Substitutions in a minibinder against a DUF4625 domain-containing protein

The target was a DUF4625 domain-containing protein from Bacteroidales.

Target sequence: MKMKQIMIWMILAVGLSVGACHQTTVGYLLTENASYDPDTMYIRKTLDPELDAVRIENKAPWVSLALQGYEGTQQILFSVESVTSNQGEEAAAIFKKDLTIRGGGVLLYPLENDAKPGVYKVSVRLTNPGYSHVLRDAMTIIVE

Starting binder sequence: DELQQLERELKELLEQDQVLTVQIYVLARRNGVPDPQAHAAQPGGGTEEEQELRRQYREKLREKRRVRARYREVRRQQ

The predicted pose of the binder on its target:
Amino acid sequence: MKMKQIMIWMILAVGLSVGACHQTTVGYLLTENASYDPDTMYIRKTLDPELDAVRIENKAPWVSLALQGYEGTQQILFSVESVTSNQGEEAAAIFKKDLTIRGGGVLLYPLENDAKPGVYKVSVRLTNPGYSHVLRDAMTIIVE
Amino acid sequence: DELQQLERELKELLEQDQVLTVQIYVLARRNGVPDPQAHAAQPGGGTEEEQELRRQYREKLREKRRVRARYREVRRQQ
């Protein structure tokens, strides 16, 4: 094999390796103005027969509004990053276990739960291809 | 005092917000929407009944913003 052919093969091998290791990141994710409004919600361990009548009849969860003010390329996935509480780490972990987040950042909490009364601060993560951002303490949930 | 009254007013508005939010959620679920949580939380669309509930919700949102702004102003003064 002539020296020119060896050099051509070495260049091709390097080019393939470099090409295979690179992917362009397209799109964007802007979260600087993202927030819940309201950013506080109350849940009750003892349901109020007047205020909670529809929730009781339909066995519907406690539901937040969708997150507002974010912008980015789809699909934007939402996850619960962390929960902290004035009742300590164990209470926060119990609370986090039953907390779910759906499309648009909607938070849901079941009517039947083991949460201790207290204040829970929820941090939410937004993720799309190439970007991931955390909104720290985006929602305060007060369990009464 | 004024801060305590504003705190109670804000809490009541937040509780009324949950009444409206769960009504929108239940209505969306009843109408066969595949993801009623996402549907209930998003603006626009839906039946005239859903649109009326969302209009009431937007009015409450504006009222909550006003009360929260007053609370911050009073707290700063004290």

All structures and outcomes described here were predicted computationally, and none was verified by measurement.

1. Binding-wise, the p.Val26Ala variant was predicted to be improved over the starting design. In binder helix 1, Val26 had rested against target Val54 and Asn58, which the shorter alanine only grazed. Elsewhere, binder Asp35 gained a salt bridge to target Arg102 and binder Pro43 met target Gln68, while helix 1 lost some packing. The benefit may have come from this resettling, since the local contacts did not explain it. This variant became the reference.

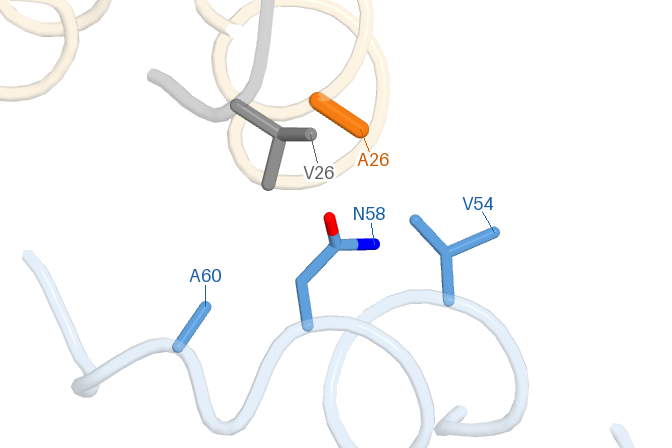
The p.Val26Ala site, with the old side chain in gray, the new one in orange, and target Val54, Asn58 and Ala60 in blue. Each close-up shows one of several predicted models, with close polar atoms joined by dashes; the text counts only contacts that most of the models share.

2. Once p.Leu14Ile, p.Asp17Ile and p.Ala26Val were introduced, the design became a tighter binder in the model. Ile14 kept leucine's contacts with target Pro38, Thr40 and Tyr42, and the restored Val26 again met target Val54 and Asn58. Asp17 had scarcely reached target Pro38, whereas Ile17 lay against it. A hydrocarbon side chain plausibly suited the proline ring better than a carboxylate, but no substitution was isolated, and binder Gln18 also rearranged, gaining a hydrogen bond to the backbone of target Tyr42. All three were carried into the new reference.

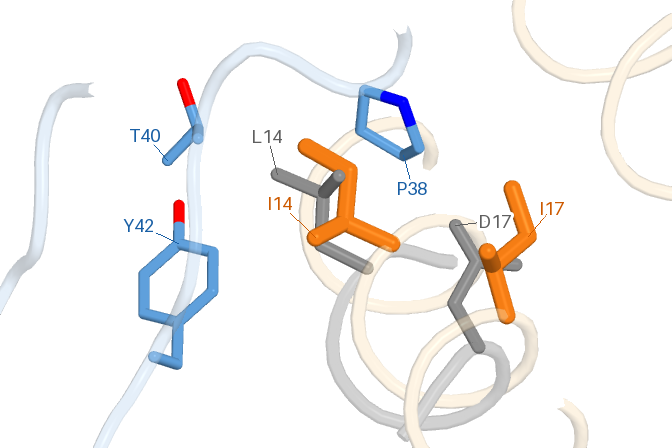
Substitutions p.Leu14Ile and p.Asp17Ile beside target Pro38, Thr40 and Tyr42.

3. For p.Ile17Leu with p.Leu27Met, the prediction was that binding held. Leucine covered target Pro38 as isoleucine had, and binder position 27, also in helix 1, made no lasting target contact with either side chain. The hydrogen bond from the backbone of binder Gln18 to target Arg55 disappeared without evident cost. The reference was retained.

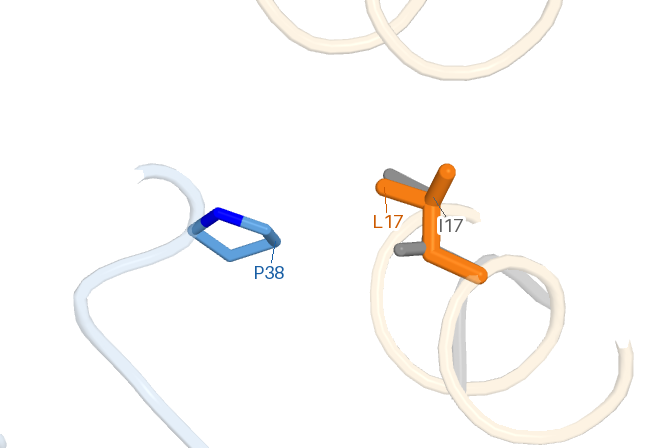
Substitution p.Ile17Leu next to target Pro38.

4. In predicted binding, the variant carrying p.Gln18Val, p.Leu61Val and p.Arg68Glu was severely impaired. Val18 still touched target Met41, but the hydrogen bonds to target Tyr42 and Arg55 were gone; valine has no side-chain amide to offer a polar partner. In helix 3, Val61 largely withdrew from target Asp37, and Glu68 lost arginine's marginal contact with target Asp39. Lost hydrogen bonds and an acid near an acidic loop were both plausible causes. The reference stood.

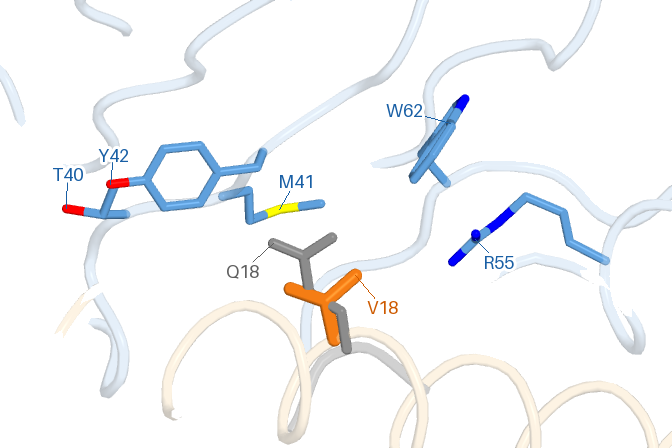
Substitution p.Gln18Val among target Thr40, Met41, Tyr42, Arg55 and Trp62.

5. Once p.Gln18Val and p.Arg29Met were introduced, the design became a far weaker binder by prediction. The variant could not be placed reliably on the target, so its contacts were unknown. In the reference, binder Gln18 and Arg29 had hydrogen-bonded to the backbones of target Tyr42 and Asn58, respectively, which neither new side chain could be expected to do. A second large loss involving Val18 pointed toward the glutamine, without isolating it. Neither substitution was kept.

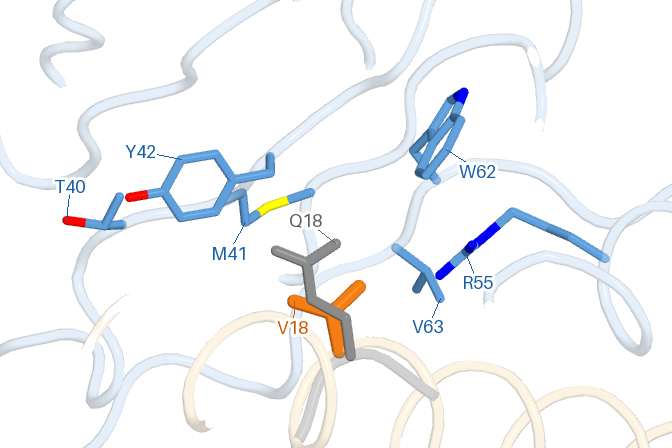
The variant with p.Gln18Val laid onto the reference pose, near target Met41, Tyr42, Arg55 and Trp62.

6. With p.Lys11Ile, p.Val22Met and p.Gln37Met, the computed consequence was that binding worsened greatly. Ile11 stayed against target Tyr42 but could not keep lysine's salt bridge to target Glu144. Met22 retained target Val54 and Arg55 while trading Val63 for Ala60, and Met37, in helix 2, added target Val63 and Leu108. The missing charge pair or crowding at position 22 may have outweighed that extra packing. The reference did not change.

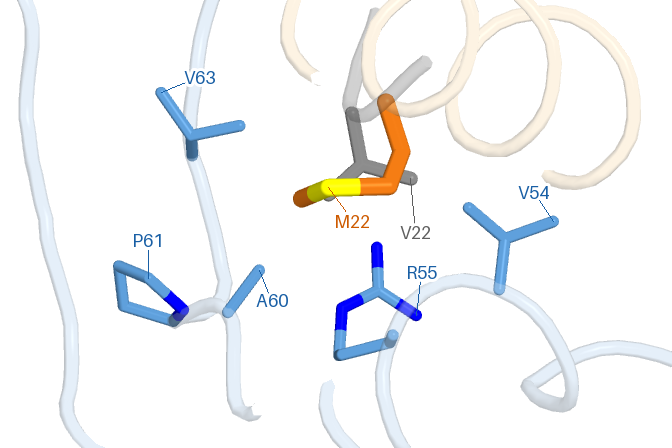
Substitution p.Val22Met with target Val54, Arg55, Ala60, Pro61 and Val63.

7. Binding-wise, the p.Ile17Leu variant was predicted to be essentially unchanged. Leucine again took isoleucine's place against target Pro38, and binder Gln18 again lost its backbone hydrogen bond to target Arg55. Tested alone, the swap suggested that either aliphatic shape could cover the proline and that this bond was dispensable. Ile17 remained in the reference.

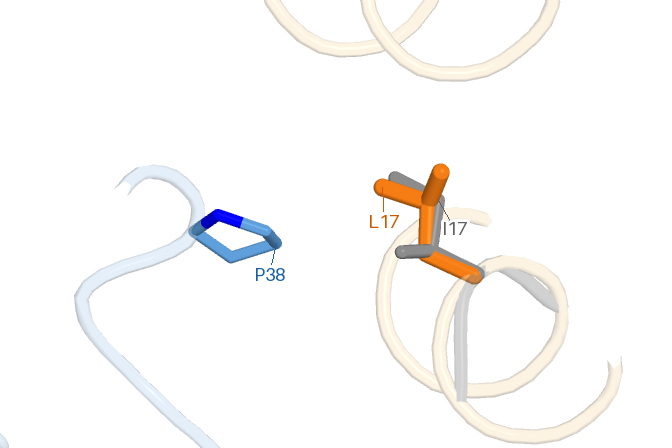
Target Pro38 alongside the p.Ile17Leu substitution.

8. Once p.Glu15Val was introduced, the modelled binder became neither appreciably tighter nor weaker. In helix 1, Glu15 had formed a salt bridge with target Arg44 while lying close to the like charge of target Glu144. Valine removed both interactions and leaned on target Tyr42 and Leu51, as binder Val19 lost contact with that leucine. Gains and losses may have cancelled, and the reference kept its glutamate.

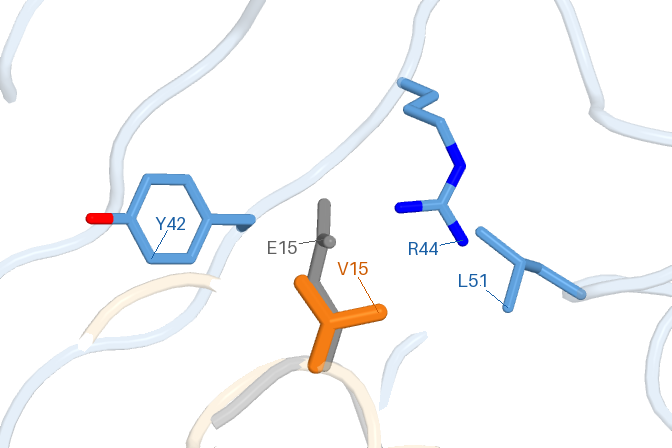
Substitution p.Glu15Val near target Tyr42, Arg44 and Leu51.

9. For p.Thr21Met with p.Gln37Val, binding was expected to hold. Thr21, in helix 1, had spanned target Val63, Ser64 and Leu65, whereas methionine met only Leu65. Val37 preserved glutamine's contacts with target Arg102 and Val106 and added Leu108. Either both changes mattered little, or a better nonpolar fit at one site offset a poorer fit at the other. Neither was carried forward.

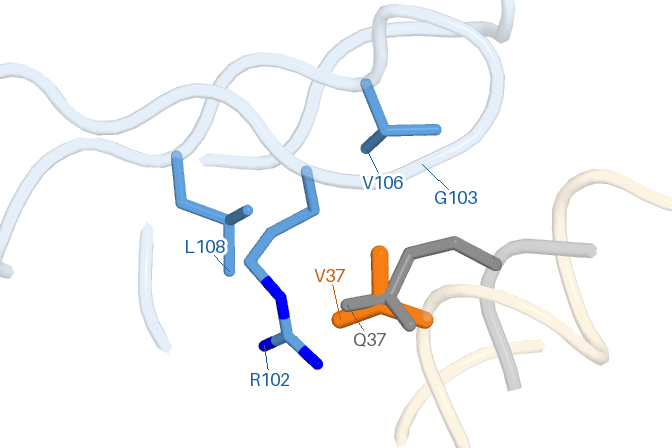
Substitution p.Gln37Val facing target Arg102, Gly103, Val106 and Leu108.

10. In modelled binding, the variant with p.Ile17Leu, p.Val22Ile and p.Tyr25Asp was greatly impaired. The binder shifted: position 17 moved from target Pro38 to Leu65, and position 22 left target Val54 and Arg55 to lie on Ala60 and Val63. Asp25 paired with target Arg102, replacing tyrosine's packing on target Pro61, and binder Lys11 lost target Tyr42 and Glu144. Because Leu17 alone had been tolerated, the other substitutions were the likelier causes. The reference was kept.

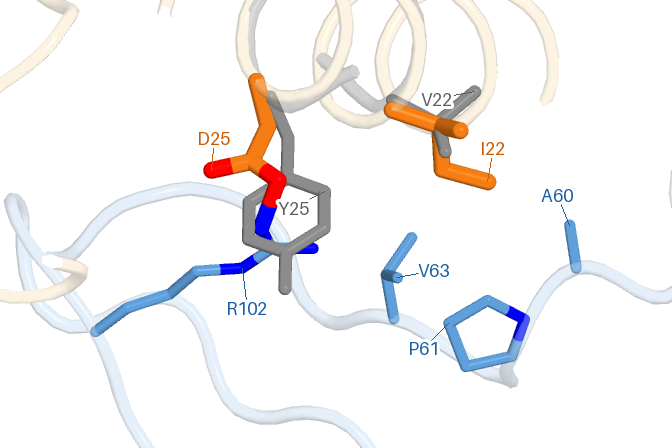
Substitutions p.Val22Ile and p.Tyr25Asp near target Ala60, Pro61, Val63 and Arg102, with the old binder laid onto the new pose.

11. Once p.Ile17Glu and p.Val19Leu were introduced, the design became a much weaker predicted binder. Glu17 hardly reached target Pro38, Leu19 met target Val54 instead of Leu51, and binder Val22 lost its own contact with Val54. Glutamate's poor contact echoed that of the earlier aspartate, consistent with a nonpolar preference at position 17, although the larger Leu19 could also have disturbed helix 1. Both were left out of the reference.

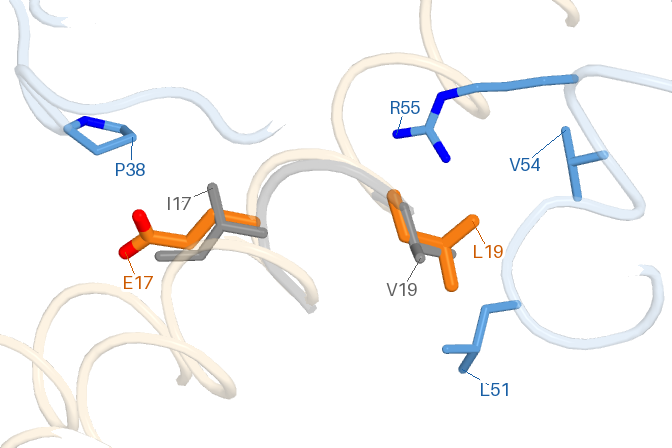
Substitutions p.Val19Leu and p.Ile17Glu with target Pro38, Leu51, Val54 and Arg55.

12. For p.Val22Tyr alone, the prediction was that binding worsened sharply. Valine had fitted against target Val54, Arg55 and Val63. Tyrosine gave up Val54 but extended over target Ala60, Pro61 and Trp62, hydrogen-bonding to the backbones of the last two. Meanwhile, binder Thr21 lost target Val63 and binder Gln23 lost target Val54. The ring probably made its contacts at the expense of the surrounding helix, so a well-connected residue did not mean a better interface. The reference retained Val22.

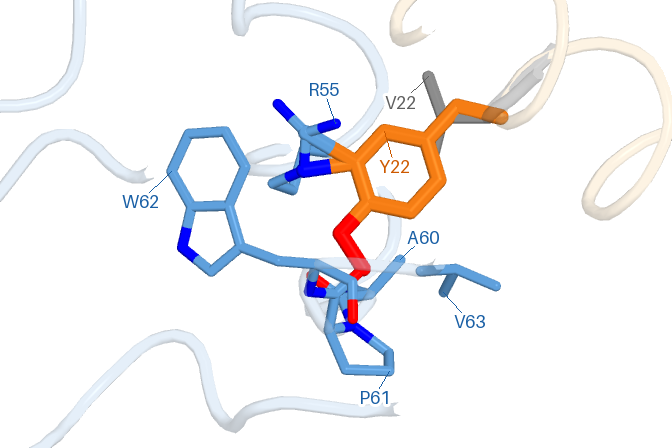
Substitution p.Val22Tyr near target Arg55 and Ala60 through Val63, with the old binder laid onto the new pose.

13. Binding-wise, the variant with p.Val22Gln and p.Tyr25Ile was computed to be about unchanged. Gln22 only brushed valine's former partners, Ile25 met target Val63 in place of Pro61, and binder Gln37 gained a hydrogen bond to target Arg102. Size alone therefore could not explain the results at position 22. Flexible, polar glutamine may have avoided wedging into the interface, or Ile25 may have compensated. The reference stayed in place.

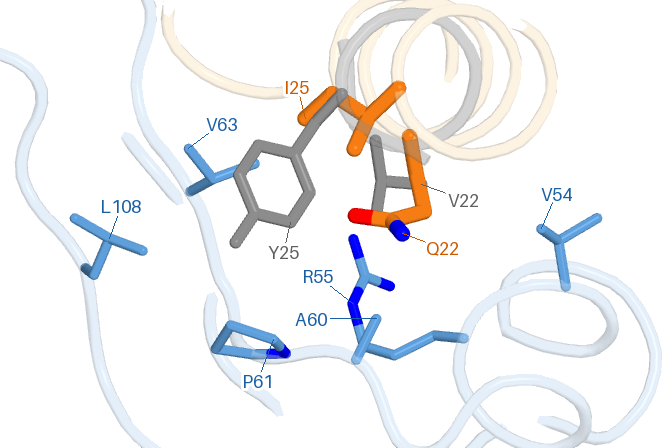
Substitutions p.Val22Gln and p.Tyr25Ile among target Val54, Arg55, Pro61, Val63 and Leu108.

14. Once p.Gln23His and p.Arg29Glu were introduced, predicted binding became neither clearly tighter nor weaker. His23 loosened glutamine's contact with target Val54, and Glu29 lost arginine's hydrogen bond to the backbone of target Asn58. Tolerance of a charge reversal suggested that Arg29 contributed little, which added to the suspicion on Val18 in variant 5. Neither substitution entered the reference.

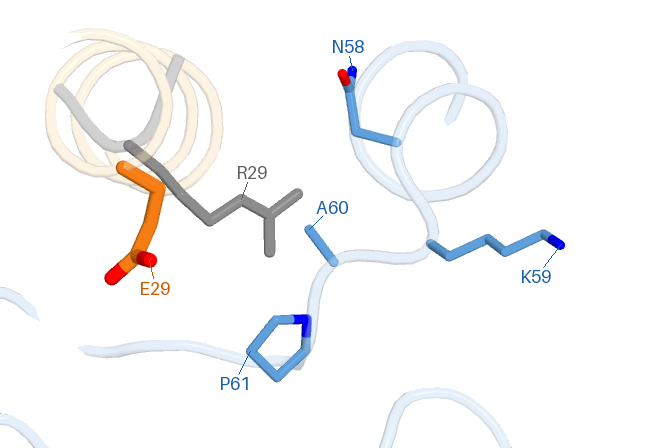
Substitution p.Arg29Glu beside target Asn58, Lys59, Ala60 and Pro61.

15. With p.Gln23Gly, the modelled result was that binding held. Removing the side chain left only a glancing contact with target Val54, while binder Gln18 gained packing against target Tyr42 and lost its bond to target Arg55. Glycine generally destabilizes helices, yet even it was tolerated, suggesting that position 23 was peripheral. The reference remained the same.

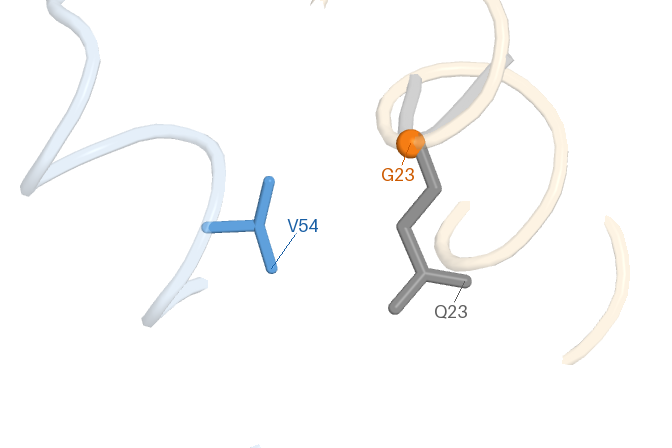
Substitution p.Gln23Gly opposite target Val54.

16. In predicted binding, the variant with p.Gln37Ala and p.Tyr57Leu was improved. Ala37 kept target Arg102 and Val106 and added Leu108, and neighboring binder Ala38 reached target Gly103. In helix 3, Leu57 surrendered tyrosine's hydrogen bond to the backbone of target Asp37 but stayed on target Leu65, where binder Leu61 joined it. Smaller side chains may have let both helices settle against nonpolar surface, although their separate effects were unresolved. Both were carried into the new reference.

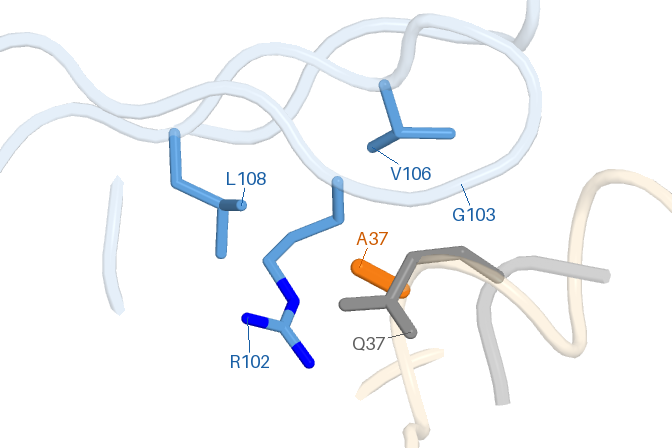
Substitution p.Gln37Ala facing target Arg102, Gly103, Val106 and Leu108.

17. Once p.Tyr25Leu and p.His39Phe were introduced, the binder was expected to be neither notably tighter nor weaker. Leu25 kept target Pro61 and Val63 but lacked tyrosine's reach to Ala60 and Leu108. In helix 2, Phe39 met target Leu65 and Val106, where histidine had made no stable contact, but binder Ala37 lost target Arg102 and Val106. Packing seemed to have been redistributed without net benefit, and the reference was retained.

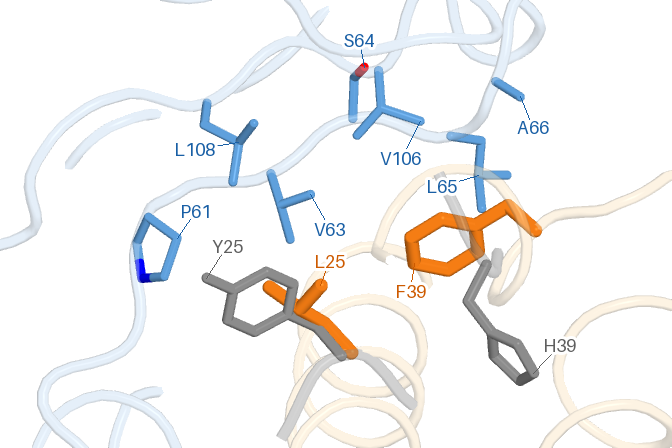
Substitutions p.Tyr25Leu and p.His39Phe with target Pro61, Val63, Leu65, Val106 and Leu108.

18. For p.Arg30His, the prediction was that binding held. Arg30, in helix 1, had hydrogen-bonded to target Asn58, whereas histidine found no consistent partner. The bond was probably worth little, as is common where water can replace a polar partner. The substitution was not adopted.

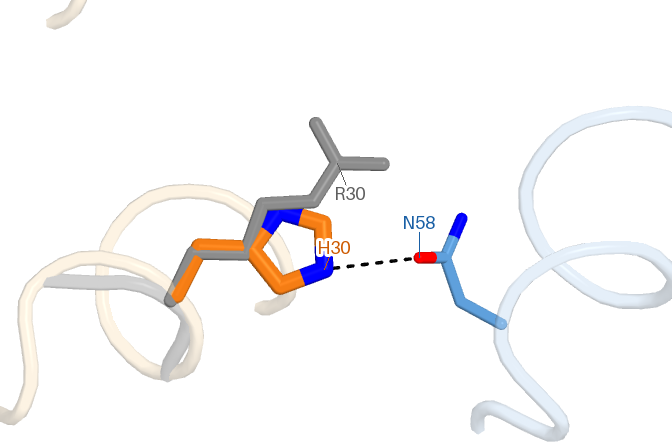
Substitution p.Arg30His near target Asn58.

The best design overall was variant 16, predicted to bind far better than the start and with a confidently modelled interface. It carried p.Leu14Ile, p.Asp17Ile, p.Gln37Ala and p.Tyr57Leu, position 26 having returned to valine.

Final binder sequence: DELQQLERELKELIEQIQVLTVQIYVLARRNGVPDPAAHAAQPGGGTEEEQELRRQLREKLREKRRVRARYREVRRQQ

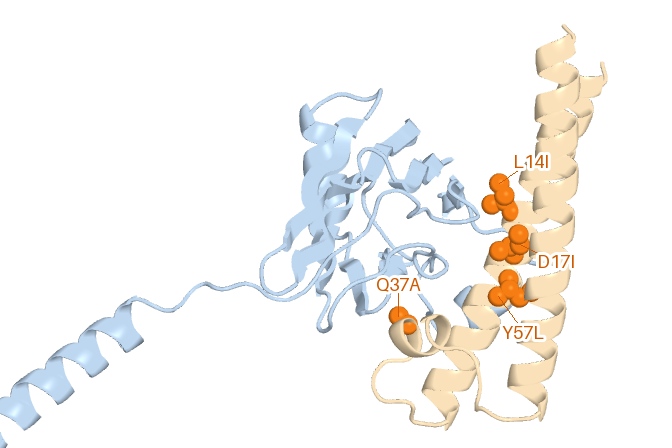
The whole final complex, with the target in pale blue, the binder in pale orange, and side chains that differ from the start as orange spheres.

The predictions favored an interface centered on binder helix 1. They favored aliphatic residues at positions 14 and 17 over target Pro38, glutamine at 18 to hydrogen-bond with the backbone of target Tyr42, and compact valine at 22 against target Val54 and Arg55, though glutamine passed there alongside Ile25. Position 25 accepted tyrosine, leucine or isoleucine near target Pro61 and Val63. Binder Lys11, paired with target Glu144, and Val19, on target Leu51, appeared worth keeping, although neither was changed alone. Binder positions 15, 23, 29 and 30 were more forgiving.

On the other helices, the predictions favored alanine at binder position 37, against target Val106 and Leu108, together with leucine at 57 on target Leu65. Binder Lys64, Arg65 and Arg68 complemented target Asp37 and Asp39, but their individual worth was untested. The clearest thing to avoid was tyrosine at binder position 22. Methionine or isoleucine there, valine at 18, and acids at 17, 25 or 68 also appeared in strongly disfavored variants, always with other substitutions. Across the series, a new contact was no guarantee of better predicted binding, especially when it displaced existing ones.